Student: What is the target, and where does the binder sit?

Tutor: It is the KH-like domain of the GTPase Der from Porphyromonas gingivalis. An antibody Fv covers a helical surface and a neighboring lysine-rich stretch of loop and strand. All structures and binding outcomes here are computed, not measured.

Student: The target sequence is: TRIPTHKLNEVMLPIIEATPPPATKGKYIKIKYVMQLPTAVPSFAFFANLPQWVKEPYKRFLENQIRAHWDFCGTPINIFIREK

The starting design, numbered sequentially along each chain, is: VH: QVQLQESGPGLVKPSQTLSLTCSFSGFPFPISVLAFGWIRQPSGKGLEWLAHITRDDDKHYNPSLKSRLTISKDTSKNQVSLKITSVTAADTAVYFCAHIRETQNALVYWGQGTLVTVSS VL: DIQMTQSTSSLSASVGDRVTITCRASQSINGDLNWYQQKPGKAVKLLIYYTGFLQSGVPSRFSGSGSGTDYTLTISSLQQEDFATYFCQQGEGLPFTFGQGTKLEIK

Computed backbone of the complex, before any changes:
């Protein structure tokens, strides 16, 4: 249930490129990379320039894309946006 | 599979305008939502970023070439173009187009390059 | 402009060697450092993005590290196909700039 970082970015970065976070008050949010954290509950950290501007609907989009590509059925997933 | 192909004149006389075109295939998304740029390499020398055009059609140019550069994206032709005005021998180089992943400003996929020689 | 310096222009090594190529920025680039491989007659390949992330399809013997102004590309066990010129590039600020290149020659 651990996804290698290179595989996670290989799948997720093009998806984010095609559907970026909505601009908020003229600010463009850039998600630079993602990695899975070493936790019991599957947890994914997306590293961005403006993490406070990534809102819950977009976090849900990211979770849905992860679930579409890897089997986490029945398991909660945590999405964190962190500053980089 | 993603492919980029540069097309250019090969030989250009000094003071003329150099026009370059990049054609694309195999991208999983339309080029209208992707960023692209141009890089050049004079013979035996390093790489120089020239310009790029963002997914939102914002244009960025290397200030060292002053206002000689024009980049454009034609989504109907699936092409990106670069023009360089008033060329000199210093503009002789291999010219590359590339796809830019804007989040890391990384040049992810490159074309093979096209040689342009500026000579009388 | 942010200047990128690769202090070694040419480097000779044998198949199986561990090779390290260095790159220094004139100011902090906050990890916005990419590495490329160039072979004559071939398209340039992105190897490493954002300091240490491996691009899809690149062999795991390639790795990157660094912070601030100092960055390295490492090839853990050099192979015949690794004969090439390697460039670093900063993506922190416009104009994007490249190091001068390090030519790796395999004896």
């Amino acid at each position: 249930t651990r996804i290698p970082t290179h595989k996670l970015n290989e799948v997720m970065l093009p998806i984010i490129e095609a559907t970026p976070p909505p601009a908020t008050k003229g600010k463009y949010i850039k998600i630079k990379y993602v990695m899975q954290l070493p936790t019991a509950v599957p947890s994914f950290a997306f590293f961005a320039n403006l993490p406070q501007w990534v809102k819950e609907p977009y976090k849900r989009f990211l979770e849905n894309q992860i679930r579409a590509h890897w089997d986490f059925c029945g398991t909660p997933i945590n999405i964190f946006i962190r500053e980089k | 599979q993603v492919q980029l192909q540069e097309s250019g004149p090969g030989l250009v006389k000094p003071s003329q305008t150099l026009s370059l075109t990049c054609s694309f295939s195999g991208f999983p998304f339309p080029i209208s939502v992707l960023a692209f740029g141009w890089i050049r390499q004079p013979s035996g020398k390093g790489l120089e970023w020239l310009a790029h055009i963002t997914r939102d059609d914002d244009k960025h140019y290397n200030p060292s070439l002053k206002s000689r550069l024009t980049i454009s994206k034609d989504t109907s032709k699936n092409q990106v173009s670069l023009k360089i005005t008033s060329v000199t021998a210093a503009d002789t180089a291999v010219y590359f187009c590339a796809h830019i992943r804007e989040t890391q400003n990384a040049l992810v996929y490159w074309g093979q390059g096209t040689l342009v020689t500026v000579s009388s | 402009d942010i200047q990128m310096t690769q202090s070694t222009s040419s480097l000779s090594a044998s198949v199986g060697d561990r090779v390290t190529i260095t790159c220094r920025a004139s100011q902090s680039i906050n990890g916005d450092l990419n590495w490329y491989q160039q072979k004559p007659g071939k398209a340039v390949k992105l190897l490493i993005y954002y300091t240490g992330f491996l691009q899809s399809g690149v062999p795991s013997r390639f790795s990157g590290s660094g912070s601030g102004t100092d960055y390295t590309l490492t090839i853990s066990s050099l192979q015949q196909e690794d004969f090439a010129t390697y460039f670093c590039q900063q993506g922190e600020g416009l104009p994007f700039t490249f190091g001068q290149g390090t030519k790796l020659e395999i004896k």

Are heavy-chain p.Phe29Arg, p.Glu102Gln and p.Gln104Arg together expected to enhance or reduce affinity?

Tutor: They are expected to reduce it greatly. Originally, heavy-chain Phe29 rests on target Pro14 and Ala18, Glu102 grazes target Lys30, and Gln104 hydrogen-bonds to the target's Lys32 backbone. This candidate has no reliable pose, but arginines may suit neither the nonpolar patch nor the lysines.

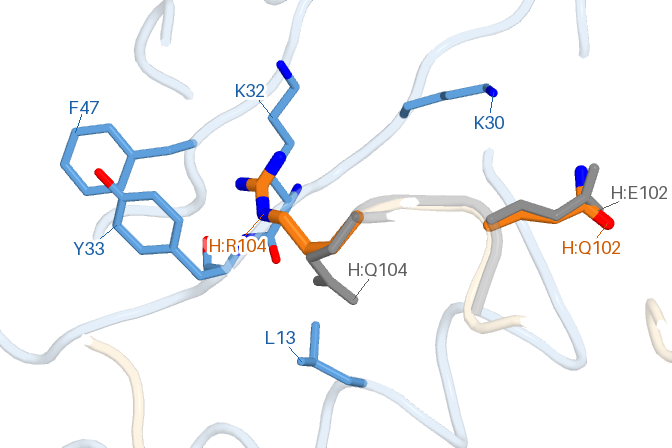
Heavy-chain p.Gln104Arg and p.Glu102Gln are overlaid on the earlier pose near target Lys30 and Lys32, with old side chains gray, new ones orange and target residues blue. These views use one predicted model apiece and draw its polar contacts as dashes; a bond that most other predictions lack is treated as absent in the text.

Student: Would heavy-chain p.Asp56Thr and p.Thr103Val with light-chain p.Phe53Pro bind better or worse?

Tutor: Worse, by prediction. Heavy-chain Thr103 lies against target Lys30 and Ile31, and light-chain Phe53 against target Thr5 and Tyr33. The new contacts are uncertain; losing the hydroxyl or the aromatic ring could matter.

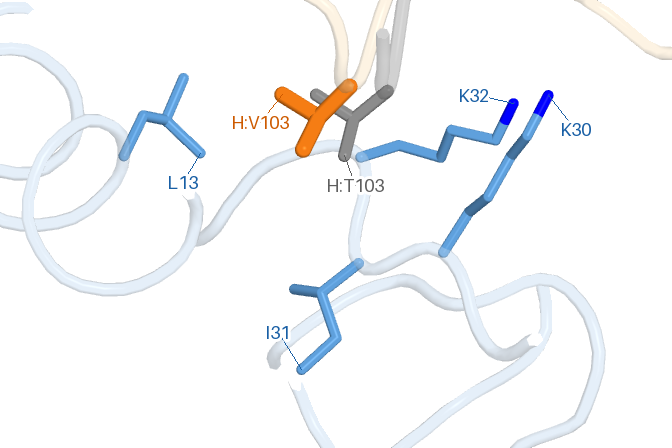
Heavy-chain p.Thr103Val appears with target Lys30 and Ile31.

Student: Do heavy-chain p.Val33Phe, p.Ala35Ser and p.Glu102Gln weaken binding?

Tutor: Yes, they are predicted to. The original residues hardly touch the target and the candidate cannot be placed confidently, so contacts don't explain it.

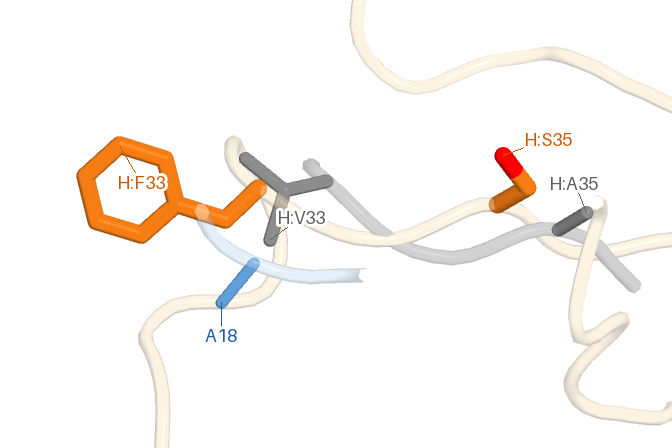
Heavy-chain p.Val33Phe and p.Ala35Ser appear with target Ala18.

Student: Could heavy-chain p.Ser32Lys and p.Asn105Leu with light-chain p.Leu94Phe cost some grip?

Tutor: Yes, the modelled grip loosens sharply. None of these positions starts with a steady target contact, and no dependable pose emerges. Altered loop shape is one possibility.

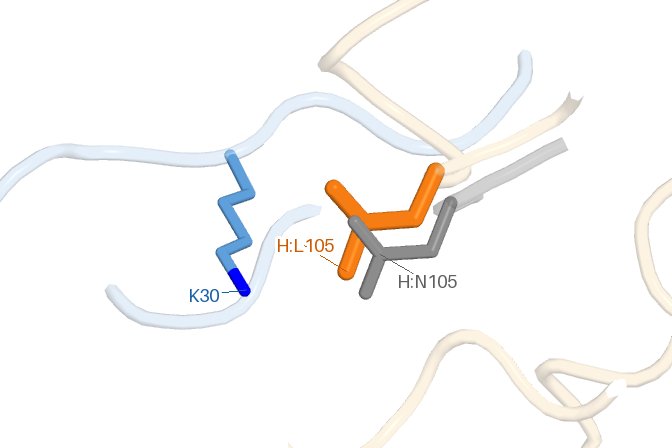
Heavy-chain p.Asn105Leu is shown with target Lys30.

Student: Would heavy-chain p.Glu102Tyr and p.Thr103Leu with light-chain p.Tyr50Trp make the binder better?

Tutor: Probably not; it is predicted to be far worse. Light-chain Tyr50 fits against target Lys32, Tyr33 and Lys84, while the heavy-chain pair borders target Lys30. Larger side chains might crowd this stretch, though their placement is unresolved.

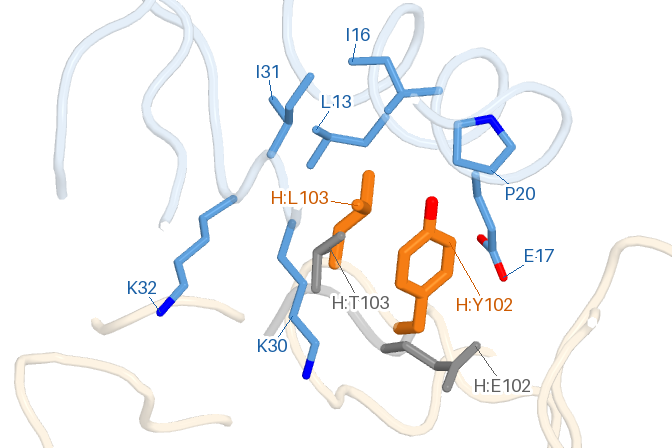
Heavy-chain p.Thr103Leu and p.Glu102Tyr appear with target Lys30, Ile31 and Lys32.

Student: Does heavy-chain p.Leu34Lys weaken the interaction?

Tutor: Yes, it greatly weakens the predicted interaction. The leucine leans on target Glu17. Lysine could in principle pair with that acid, but no convincing pose results, suggesting that leucine's nonpolar packing matters more.

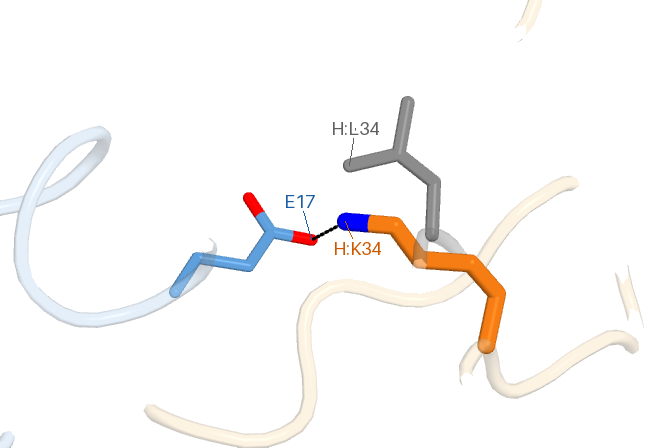
Heavy-chain p.Leu34Lys is shown with target Glu17.

Student: Should heavy-chain p.Phe29Trp with light-chain p.Tyr49His and p.Ser56His enhance or reduce affinity?

Tutor: A large reduction is expected. The swaps alter three contacts with the target helix: phenylalanine on its Pro14 and Ala18, tyrosine on its Leu13, and serine's hydrogen bond to its Glu10. The new arrangement is unclear, and no single swap can be blamed.

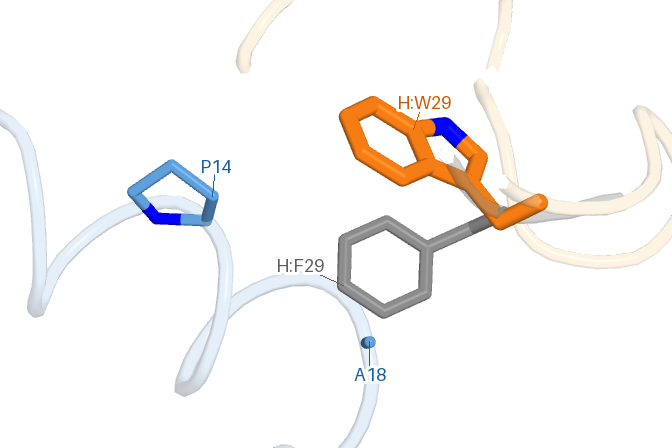
Heavy-chain p.Phe29Trp is overlaid on the earlier pose near target Pro14 and Ala18.

Student: Would heavy-chain p.Glu102Gln with light-chain p.Phe53His bind better or worse than the working design, still our starting sequence?

Tutor: Better, by prediction, and both swaps enter the working design. The glutamine still only brushes target Lys30, while the histidine keeps the contact with target Tyr33 but loses target Thr5. Heavy-chain Thr103 gains a hydrogen bond to the target's Ile31 backbone, so the pair may help CDR-H3 settle.

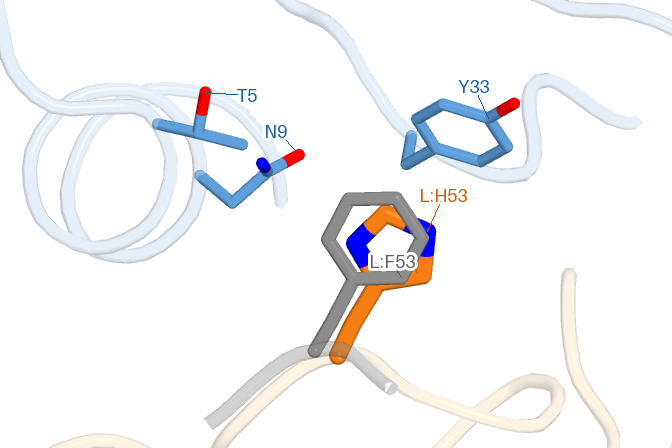
Light-chain p.Phe53His appears with target Thr5, Asn9 and Tyr33.

Student: Do heavy-chain p.Asp56Lys, p.Ile100Phe and p.Gln104Tyr weaken binding?

Tutor: Yes, predicted binding falls steeply. The aspartate and isoleucine only skim the target, but the glutamine bonds to its Lys32 backbone. Losing that amide or adding bulky rings could be responsible, though there is no trustworthy pose to check.

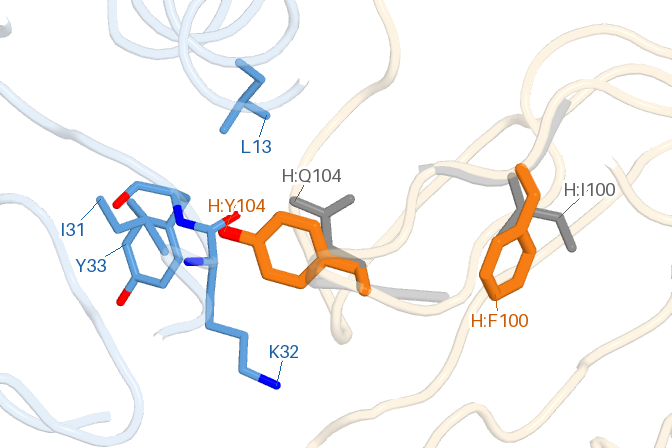
Heavy-chain p.Gln104Tyr and p.Ile100Phe are overlaid on the earlier pose near target Leu13, Ile31 and Lys32.

Student: Could heavy-chain p.Leu34Asp cost the binder some grip?

Tutor: Yes, the computed grip loosens greatly. An acid replaces the leucine beside target Glu17, and no reliable pose remains. Repulsion is plausible, but since lysine also fares badly, lost nonpolar packing better explains both.

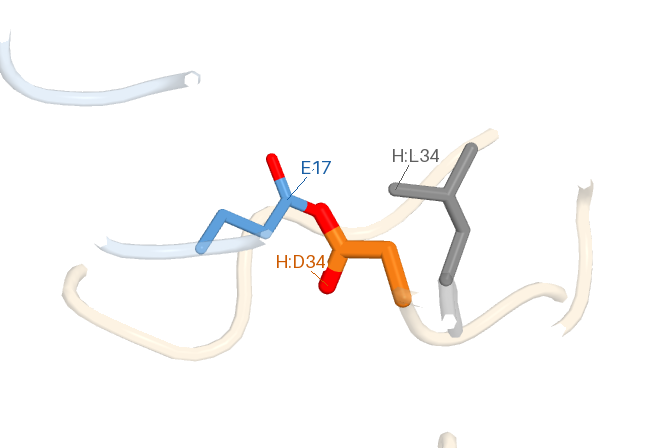
Heavy-chain p.Leu34Asp is overlaid on the earlier pose near target Glu17.

Student: Would light-chain p.Asp32Glu improve the binder?

Tutor: Probably not; predicted binding looks unchanged. Either acid forms a salt bridge with target Lys32, suggesting that the extra length is tolerated. The heavy-chain Gln102 backbone gains a hydrogen bond to target Lys30 without evident benefit, and the aspartate stays.

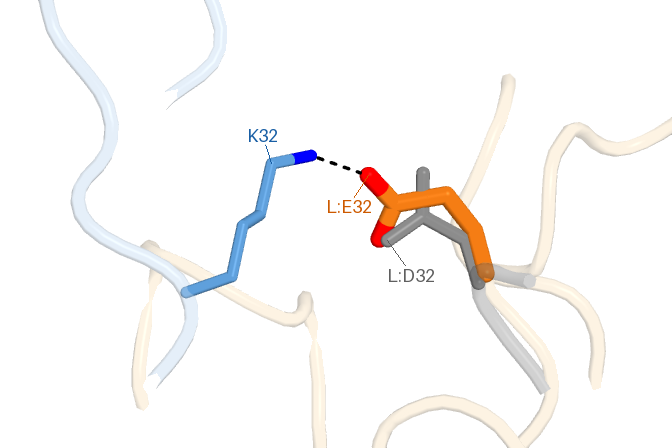
Light-chain p.Asp32Glu is shown with target Lys32.

Student: Does heavy-chain p.Thr103Ser weaken the interaction?

Tutor: No, the modelled interaction tightens, and serine joins the working design. It gives up threonine's packing against target Lys30 and Ile31 but keeps the hydrogen bond to the latter's backbone. The heavy-chain Gln102 backbone also gains a bond to target Lys30. Removing a methyl group may let the loop lie more comfortably along the target.

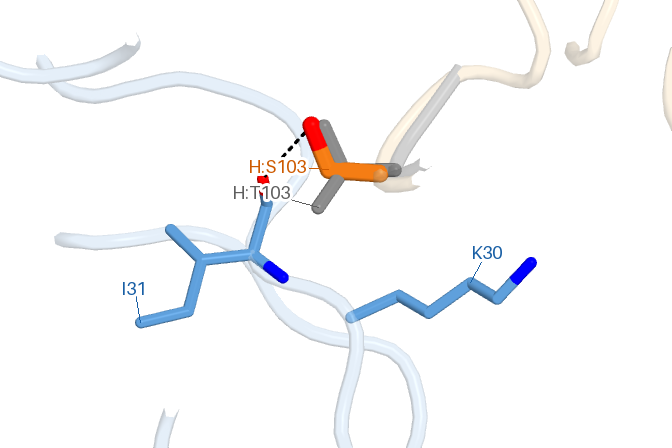
Heavy-chain p.Thr103Ser appears with target Lys30 and Ile31.

Student: Are heavy-chain p.Val33Phe and p.Asn105Leu expected to raise or lower affinity?

Tutor: They are expected to lower it greatly. In the working design, the valine rests on target Ala18, which phenylalanine only grazes. Leucine, like asparagine, scarcely reaches target Lys30, but the heavy-chain Gln102 backbone loses its bond to that lysine, perhaps because the loop shifts.

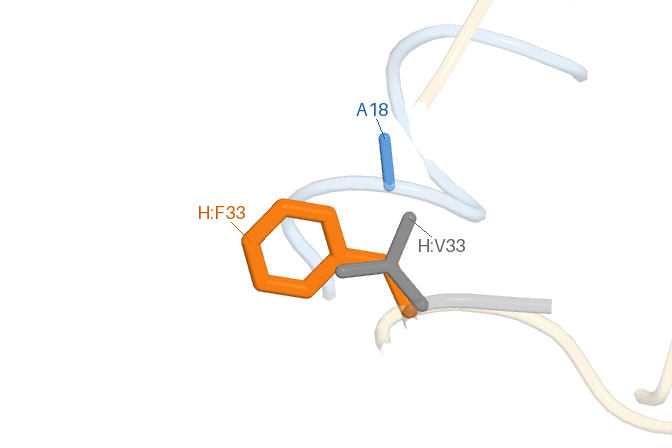
Heavy-chain p.Val33Phe is shown with target Ala18.

Student: Would heavy-chain p.Gln102Glu with light-chain p.His53Phe bind better or worse?

Tutor: Worse than the working design, the prediction says. The glutamate keeps the backbone bond to target Lys30, and phenylalanine touches target Thr5 as well as Tyr33. These contacts don't explain the drop, though it mirrors the earlier gain from the opposite swaps.

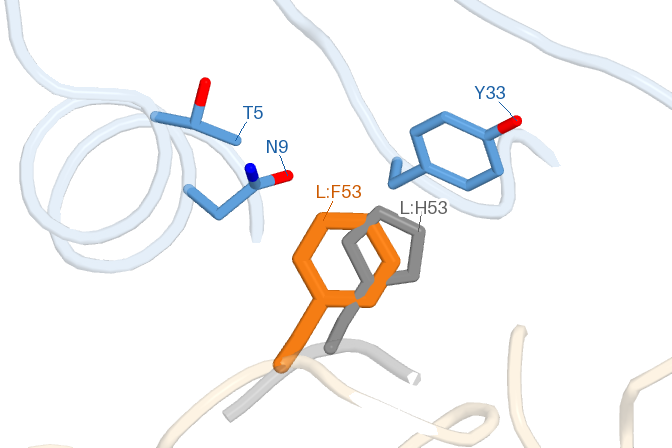
Light-chain p.His53Phe appears with target Thr5, Asn9 and Tyr33.

Student: Do heavy-chain p.Phe29Tyr and p.Val33Phe with light-chain p.His53Phe weaken binding?

Tutor: No, predicted binding looks unaffected, and the working design stands. Tyrosine preserves the ring contact with target Pro14 and Ala18. Heavy-chain Phe33 meets target Ala18 only lightly, while light-chain Phe53 adds target Thr5. Small effects could be cancelling.

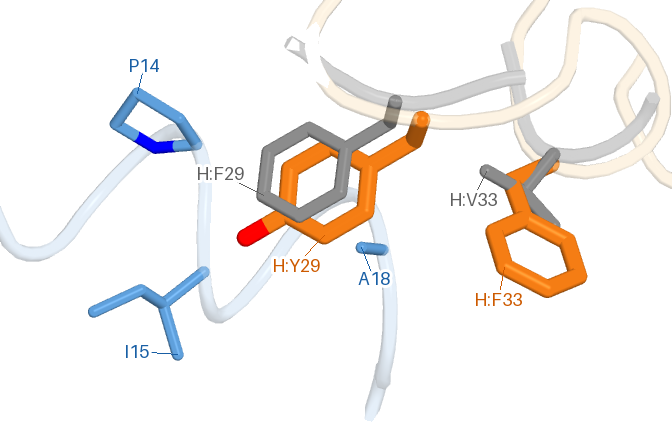
Heavy-chain p.Phe29Tyr and p.Val33Phe appear with target Pro14, Ile15 and Ala18.

Student: Could heavy-chain p.Ser103Ala with light-chain p.His53Phe loosen the grip?

Tutor: No, the computed grip stays about as before, and neither swap is kept. Alanine cannot make serine's hydrogen bond to the target's Ile31 backbone, but heavy-chain Gln104 now bonds there. Heavy-chain Arg101 gains a salt bridge with target Glu17, and the phenylalanine again reaches target Thr5. These additions may compensate.

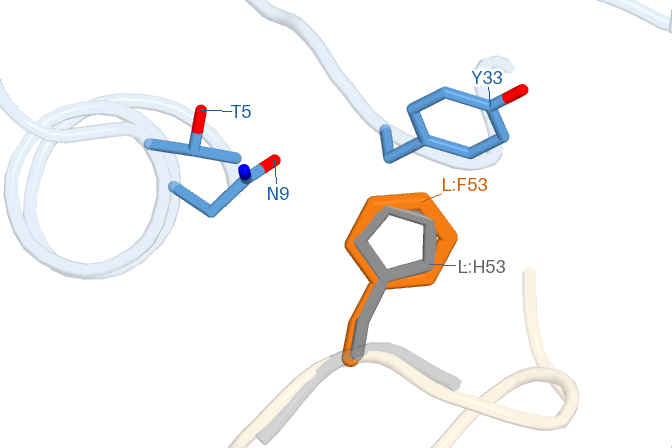
Light-chain p.His53Phe is shown with target Thr5, Asn9 and Tyr33.

Student: Would heavy-chain p.Asp58Lys and p.Gln102Glu with light-chain p.Asn30Asp make the binder better?

Tutor: Probably, yes; predicted binding improves, and all three are kept. Light-chain Asp30 forms a salt bridge with target Lys84, where asparagine has no steady contact. Heavy-chain Lys58 loses aspartate's faint touch on target Tyr28, and heavy-chain Glu102 retains the backbone bond to target Lys30. The new charge pair is a plausible cause, but no candidate isolates it.

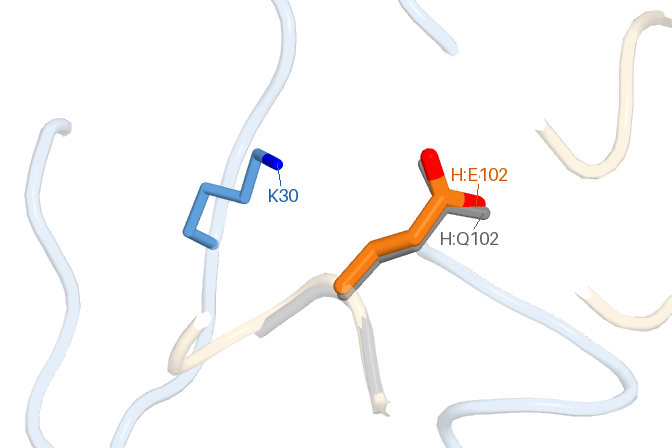
Heavy-chain p.Gln102Glu is shown with target Lys30.

Student: Which design comes out best overall?

Tutor: That one, which is predicted to bind far better than the start. It carries heavy-chain p.Asp58Lys and p.Thr103Ser with light-chain p.Asn30Asp and p.Phe53His, while heavy-chain position 102 is back to glutamate.

Its sequence is: VH: QVQLQESGPGLVKPSQTLSLTCSFSGFPFPISVLAFGWIRQPSGKGLEWLAHITRDDKKHYNPSLKSRLTISKDTSKNQVSLKITSVTAADTAVYFCAHIRESQNALVYWGQGTLVTVSS VL: DIQMTQSTSSLSASVGDRVTITCRASQSIDGDLNWYQQKPGKAVKLLIYYTGHLQSGVPSRFSGSGSGTDYTLTISSLQQEDFATYFCQQGEGLPFTFGQGTKLEIK

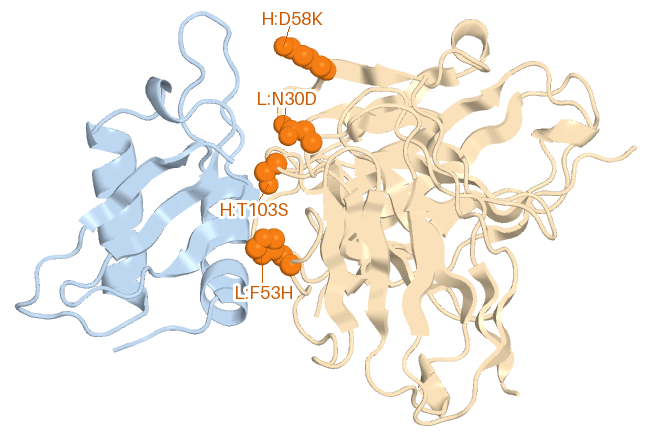
The final complex shows the target in pale blue and the binder in pale orange, with side chains that differ from the start as orange spheres.

Student: So what does this target want from a binder?

Tutor: Along the helix, the predictions favor phenylalanine, or perhaps tyrosine, at heavy-chain position 29 against target Pro14 and Ala18. Target Glu17 takes packing from heavy-chain Leu34 and a hydrogen bond from heavy-chain His99. Heavy-chain Arg101 and light-chain Tyr49 cover target Leu13, and light-chain Ser56 bonds to target Glu10.

Along target Lys30 to Lys32, they favor hydrogen bonds from heavy-chain positions 102 to 104, with a small serine in the middle. Light-chain acids at 30 and 32 meet target Lys84 and Lys32, and light-chain rings at 50 and 53 rest on target Tyr33.

The predictions argue against either charge at heavy-chain position 34. Bulky replacements across heavy-chain positions 100 to 105 also look worth avoiding, although that evidence comes only from combined swaps.